Fitting a minibinder to segregation and condensation protein B

This site on segregation and condensation protein B from Mycoplasma mobile mixes hydrophobic side chains with many acidic ones. A binder, here 83 residues long, must cover oily surface while leaving nearby charges with water or a partner. All structures and binding effects described are predictions rather than measurements, and may be mistaken.

Target: MNNKIIEALIYIQGEEGLSSEQLQKVLKSESISSARALLKVFKEKWNNEQHGIKVEEFNDVYKFATIKDVKDYVSELVTIIKKQRLSNAAIEVAGIVAYKQPISKSQINKIRGVASEIVVNTLLIKGIIEEVGIAQTPGNPILYGVTAKFYDYFKIKSLHELPNLKEFDDTGEYESIEDFDLYSSQREDQDE

Starting binder, the first running best: QKLSLGPGAHENADKLISHAKSNPDMSEEEFKRSFFSIFFGDEILDSGLSIDELIDSLDPKALLWFEILLMAFREYQRRRRRQ

Here is the predicted structure of the unmutated complex.
Amino acid sequence: MNNKIIEALIYIQGEEGLSSEQLQKVLKSESISSARALLKVFKEKWNNEQHGIKVEEFNDVYKFATIKDVKDYVSELVTIIKKQRLSNAAIEVAGIVAYKQPISKSQINKIRGVASEIVVNTLLIKGIIEEVGIAQTPGNPILYGVTAKFYDYFKIKSLHELPNLKEFDDTGEYESIEDFDLYSSQREDQDE
Amino acid sequence: QKLSLGPGAHENADKLISHAKSNPDMSEEEFKRSFFSIFFGDEILDSGLSIDELIDSLDPKALLWFEILLMAFREYQRRRRRQ
Repeated sequence: MNNKIIEALIYIQGEEGLSSEQLQKVLKSESISSARALLKVFKEKWNNEQHGIKVEEFNDVYKFATIKDVKDYVSELVTIIKKQRLSNAAIEVAGIVAYKQPISKSQINKIRGVASEIVVNTLLIKGIIEEVGIAQTPGNPILYGVTAKFYDYFKIKSLHELPNLKEFDDTGEYESIEDFDLYSSQREDQDE
Repeated sequence: QKLSLGPGAHENADKLISHAKSNPDMSEEEFKRSFFSIFFGDEILDSGLSIDELIDSLDPKALLWFEILLMAFREYQRRRRRQ
């Protein structure tokens, strides 16, 4: 049962991975060391089985990665994805990032009301968005912003060509950090 | 064939925002219909296409504008409900 739970949690965490502290909180284990022992057992068992993905550990964070043997097949899929047109969902997320950047995946999910992991990954592979930093909030989530490819894809020269949203604010304070950063109330001193 | 924004896109966005603010009980579905009516004319709603099909007809730039305006409408409605 623990191995099924760990597998699902590592899967959902994606590139951020699962830490021993996160597992301890989920399982309510006696200690972080107890949870780490479970992760080490899972990693050894999983990696000794025949899978296309392996468990990697770095600095107490566990995540799935593709095995070396399938590298050429993974590279071909990446090439196919780069040639595909953006879906409507991907354009929605790209618009959110353009207006709210720097923004985390959880902030994107909150605005959309649905999980965005696959769509964010597609935008990263296509180069429409990029990682621009790490938030100084609990969990230290990755922050995203738009790229030159965003401007090329939508045929705009700057974000000023996008619709003016000031009239939706009663006071005209469209650049309020609170409106663009759902975690701002959780931070003490934030770089500008 | 995909629907493209015209040269009056910013004026149309202003009209849509003003319309939403003047109709505080506007649903999300009504906002979407208003987008198409304002940007492409009332007759597009008589085309026989559903709203989802009309959204799929937008070119990438028009769809970007649609998603941005819809996001802003949702945030506006959320802030109003907290009051």

1. Q: What do Leu64Val, Glu67Asn, Ile68His and Ala72Met do in binder helix 5? A: They bring a large predicted loss. Binder Leu64 and Ile68 originally fit against hydrophobic target residues, including Phe154 and Leu162. Shortening one and making the other polar may spoil that fit, but the mutant cannot be placed reliably, and no single mutation can be blamed.

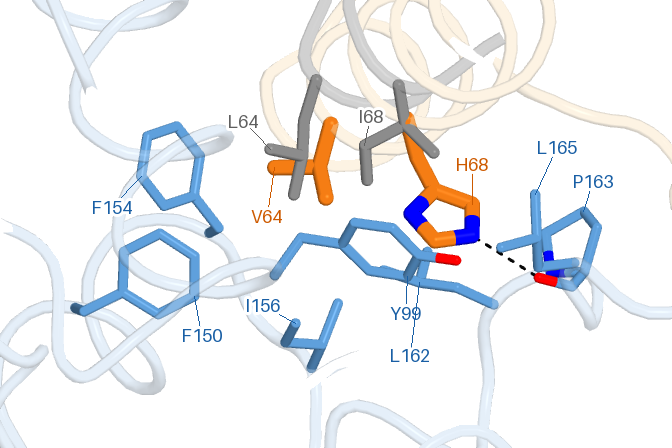
Ile68His and Leu64Val near target Tyr99, Phe154 and Leu162, with old side chains gray, new ones orange and target residues blue. Each close-up shows one of several predicted models, with close polar atoms joined by dashes; the description keeps to bonds found in a majority of the models.

2. Q: How do Ile17Phe, Ala20Met, Pro60Trp and Leu69Tyr fare? A: The calculation strongly disfavors them. All keep their partners, while binder Trp60 adds target Arg85 and Ile91, and binder Tyr69 adds target Leu165. The binder also shifts, suggesting that the combined bulk does not fit the original arrangement.

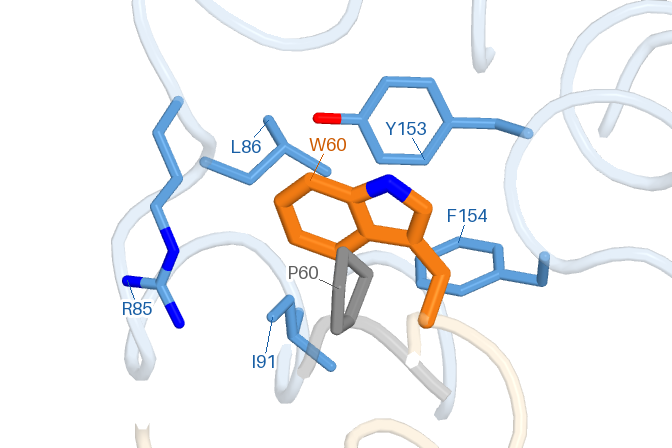
Pro60Trp beside target Arg85, Ile91, Tyr153 and Phe154.

3. Q: What follows from Ile17Asp and Leu64Ile? A: The pair is predicted to be damaging. In helix 1, binder Ile17 rests on target Glu167 and Phe168; aspartate gives up that packing and probably repels the glutamate. Binder Ile64 exchanges target Leu162 for Gly95, which may also matter.

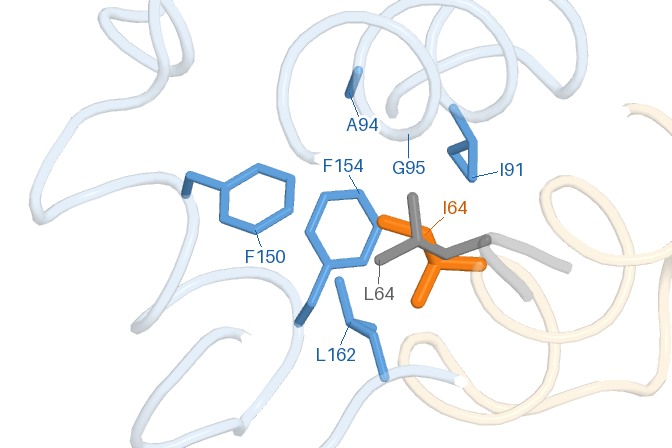
Leu64Ile among target Ile91, Gly95, Phe150 and Phe154.

4. Q: What does Met71Trp change? A: It is predicted to be tolerated, without advantage, and is not kept. The ring retains target Ile96 and Ile111 and reaches Phe180 and Leu182, but binder Ile68 loses target Leu162, possibly offsetting the extra packing.

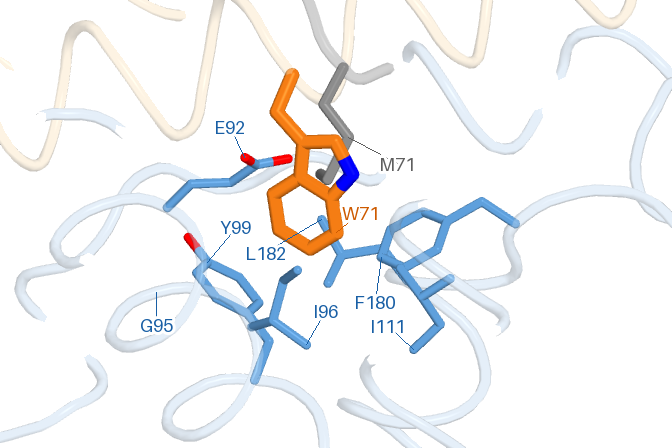
Met71Trp near target Ile96, Ile111, Phe180 and Leu182.

5. Q: What about His10Phe, Asp56Trp, Leu69Asn and Glu75His? A: The calculation is indifferent, so the running best stands. Binder position 10 loses its hydrogen bond to the backbone of target Glu161, and position 69 largely releases target Pro163. Binder Trp56 gains packing against target Arg85, while binder His75 finds no lasting partner. These effects may cancel.

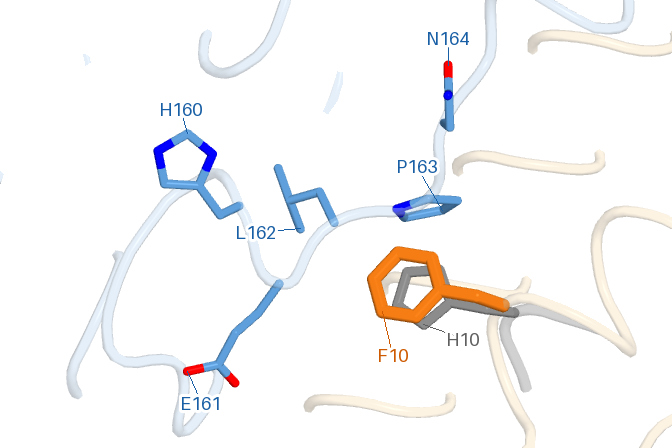
His10Phe beside target Glu161 and Pro163.

6. Q: How do Lys61Ala and Leu69Ile compare with the running best? A: They give a predicted loss. Trimming binder Lys61 removes its contact with target Ile156, while binder Ile69 still meets target Pro163. Lysine's hydrocarbon stem may be useful packing, or isoleucine's branching may suit the helix less well.

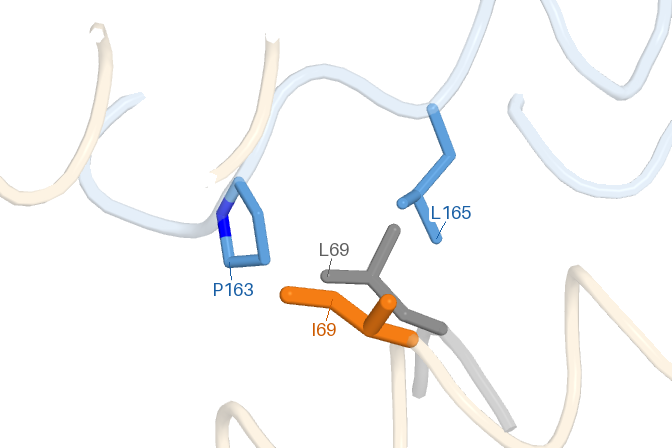
Leu69Ile near target Pro163 and Leu165.

7. Q: What is the effect of Glu75Leu? A: It is favored by the calculation and joins the running best. The glutamate only grazes target Ile111 and Asp179; leucine lightly brushes target Ile111, Phe180 and Leu182. The benefit plausibly comes from removing a negative charge beside an acidic, partly oily patch. Binder Arg78 also gains a hydrogen bond to the backbone of target Lys110.

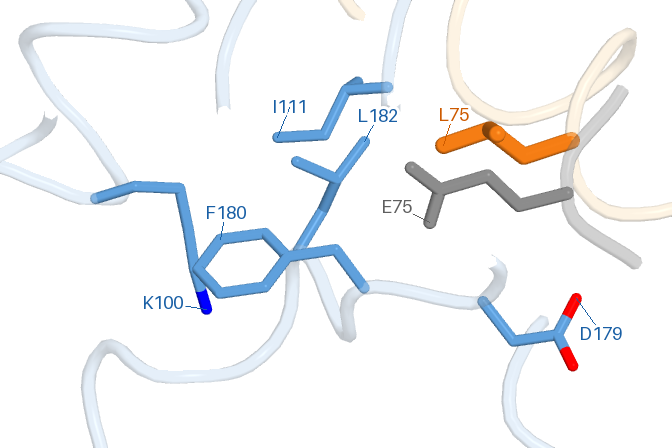
Glu75Leu near target Ile111, Asp179, Phe180 and Leu182.

8. Q: With Leu75 in place, what do Glu67Gln and Ile68Thr do? A: Together they are predicted to be damaging. Binder position 67 moves from target Asn88 and Ile91 to Glu92. Binder Thr68 keeps target Gly95 and Tyr99 but loses Leu162, Pro163 and Leu165, suggesting that threonine is too small and polar here.

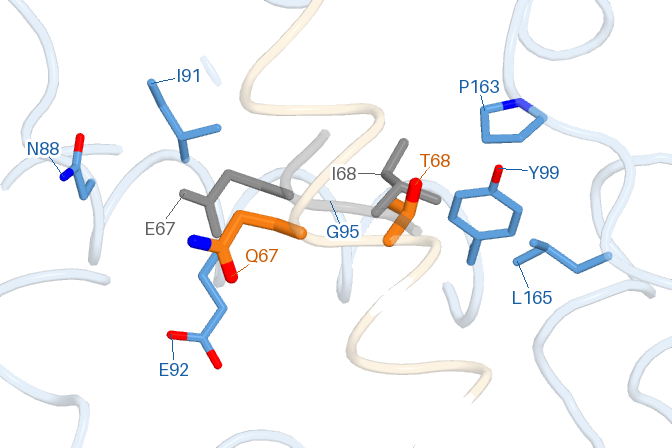
Ile68Thr and Glu67Gln near target Glu92, Gly95, Tyr99 and Leu165.

9. Q: How does Met71Trp fare alongside Leu75? A: The prediction is essentially unchanged, and methionine stays. Tryptophan keeps target Ile96 and trades Glu92 and Leu182 for Tyr99 and Ile111, apparently an even exchange.

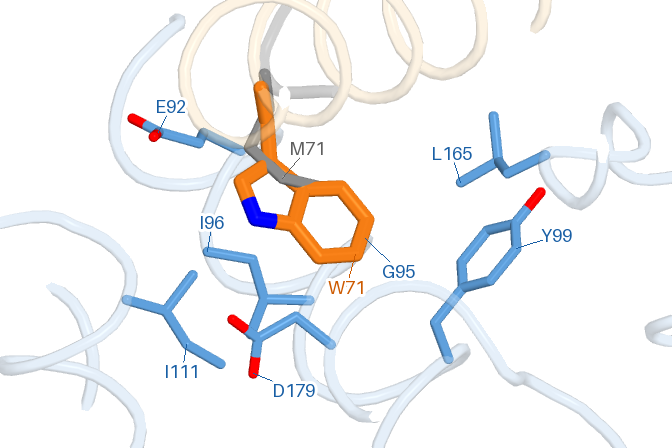
Met71Trp among target Ile96, Tyr99 and Ile111.

10. Q: What happens with Lys21Leu? A: It is predicted to be tolerated but is not carried forward. Leucine still lies against target Glu167 and Phe168, without lysine's salt bridge to target Asp170 or hydrogen bond to the Glu167 backbone. Those polar links seem dispensable, perhaps because water competes for them.

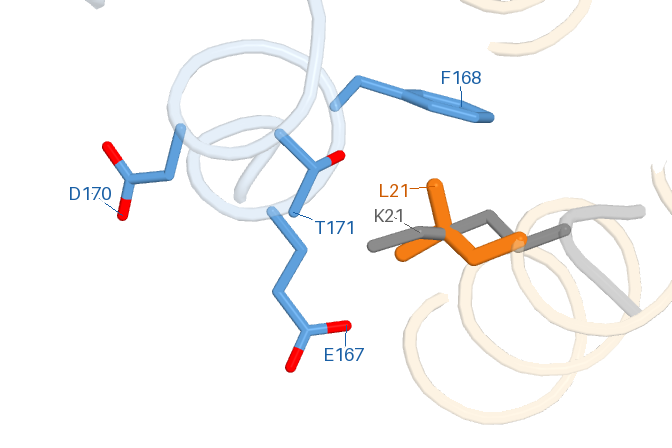
Lys21Leu beside target Glu167, Phe168 and Asp170.

11. Q: What comes of Glu67Gln with Tyr76Arg? A: The calculation disfavors the pair. Binder Arg76 keeps tyrosine's contact with target Phe168, adding a salt bridge to Asp170 and a hydrogen bond to Thr171. Binder Gln67 swaps target Asn88 for Glu92. These contacts do not explain the loss.

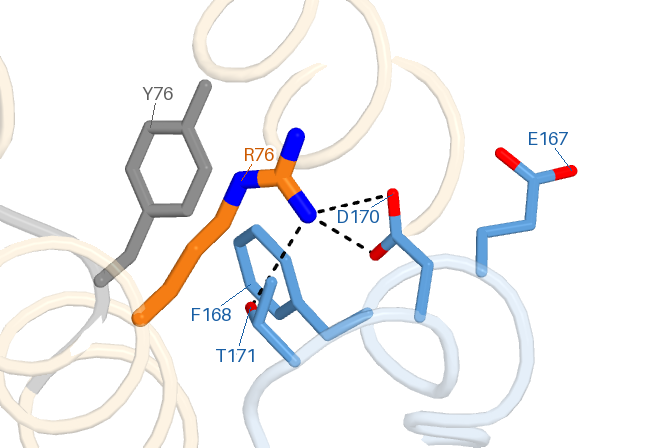
Tyr76Arg beside target Phe168, Asp170 and Thr171.

12. Q: And Glu67Met with Tyr76Arg? A: This is a slight predicted gain, and both enter the running best. Binder Met67 holds target Asn88 and Ile91 and adds Glu92. Binder Arg76 pairs with target Asp170 and hydrogen bonds to the Phe168 backbone. Only position 67 differs from step 11, so methionine is favored over glutamine in this setting, perhaps through better nonpolar packing.

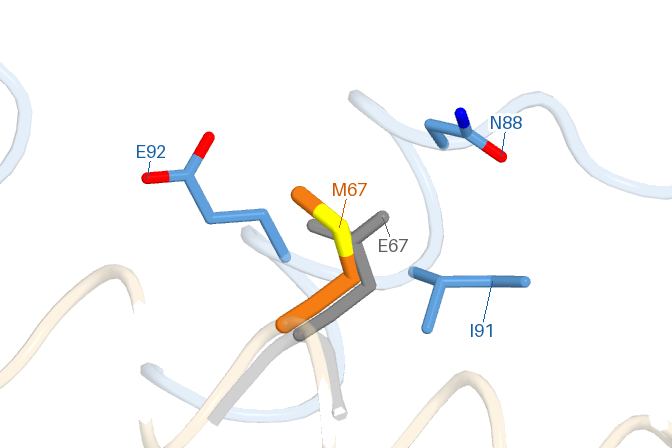
Glu67Met against target Asn88, Ile91 and Glu92.

13. Q: What do Ile55Thr and Met71Phe do? A: They are predicted to be neutral, and neither is kept. Binder position 55 hardly reaches target Asn88 either way. Binder Phe71 adds target Phe180 to methionine's contacts, but again a ring brings no evident benefit.

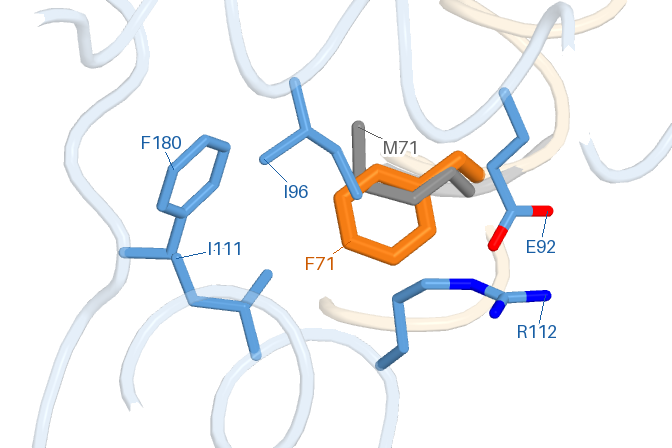
Met71Phe near target Ile96, Ile111 and Phe180.

14. Q: How do Ser4Ala, Leu63Ala, Met67Gln and Arg82Ala fare? A: The set is predicted to be slightly advantageous and is carried forward. Binder positions 4 and 82 have no stable target contact before or after. Binder Ala63 nearly loses target Ile91, while binder Gln67 keeps methionine's partners. The contacts leave the gain unexplained, although glutamine's value may depend on its neighbors.

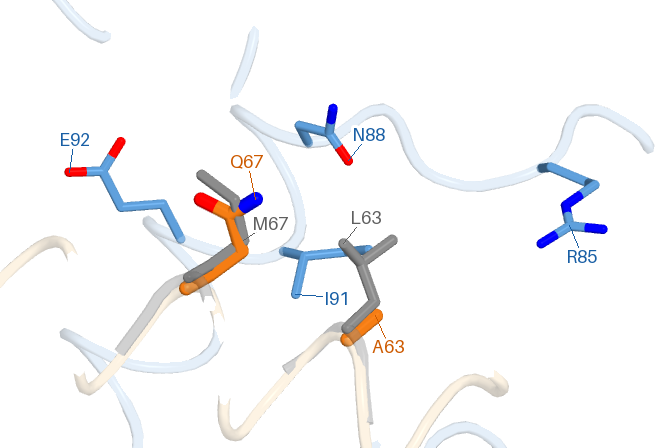
Met67Gln and Leu63Ala near target Asn88, Ile91 and Glu92.

15. Q: What does Ala20Phe do? A: There is no clear predicted change, so alanine stays. Alanine sits against target Phe168, whereas phenylalanine only skims Glu167. Binder Ile17 leaves both for target Leu165, suggesting that the bulk merely rearranges the packing.

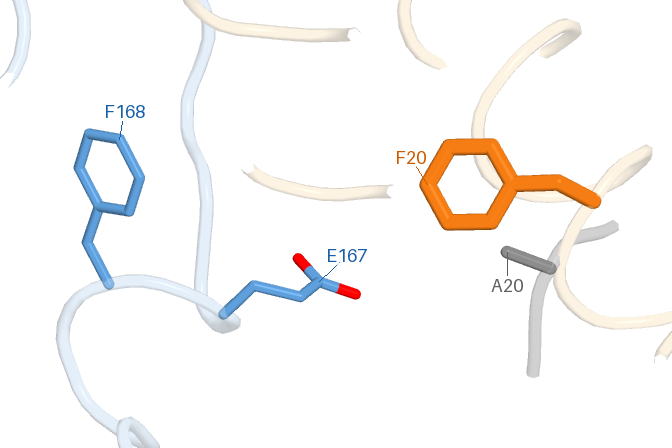
Ala20Phe beside target Glu167 and Phe168.

The overall best comes from step 14 and carries Ser4Ala, Leu63Ala, Glu67Gln, Glu75Leu, Tyr76Arg and Arg82Ala. It shows a large predicted gain over the start, with a confidently modelled interface.

Final binder: QKLALGPGAHENADKLISHAKSNPDMSEEEFKRSFFSIFFGDEILDSGLSIDELIDSLDPKAALWFQILLMAFRLRQRRRRAQ

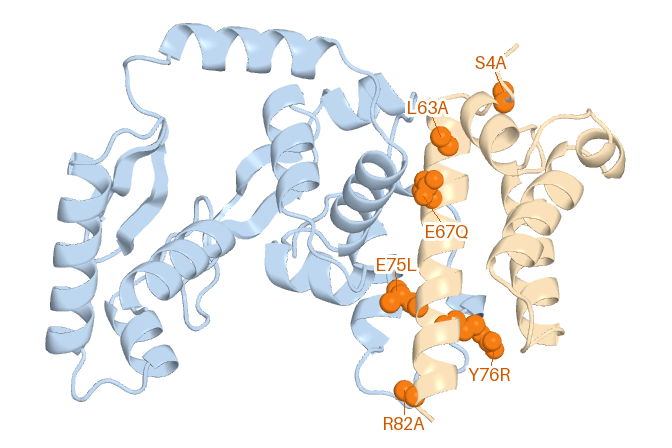
The final complex, with the target pale blue, the binder pale orange and side chains that differ from the start as orange spheres.

The predictions favor a hydrophobic face on binder helix 5. Leu64, Trp65, Ile68, Leu69 and Ala72 cover target Ile91, Tyr99, Phe154, Leu162, Pro163 and Leu165, flanked by binder Pro60 and Lys61. From helix 1, binder Ile17 and Ala20 supply nonpolar contact with target Phe168.

Around that core, they favor leucine over glutamate at binder position 75, the only gain from a lone mutation. Arginine at 76, facing target Asp170, and an uncharged residue at 67 are favored only in some combinations. Methionine suffices at 71, and 21 accepts lysine or leucine.

The predictions argue against an acid at binder position 17, smaller or polar residues at 64 and 68, and enlarging several interface residues at once, though each warning rests on combined mutations.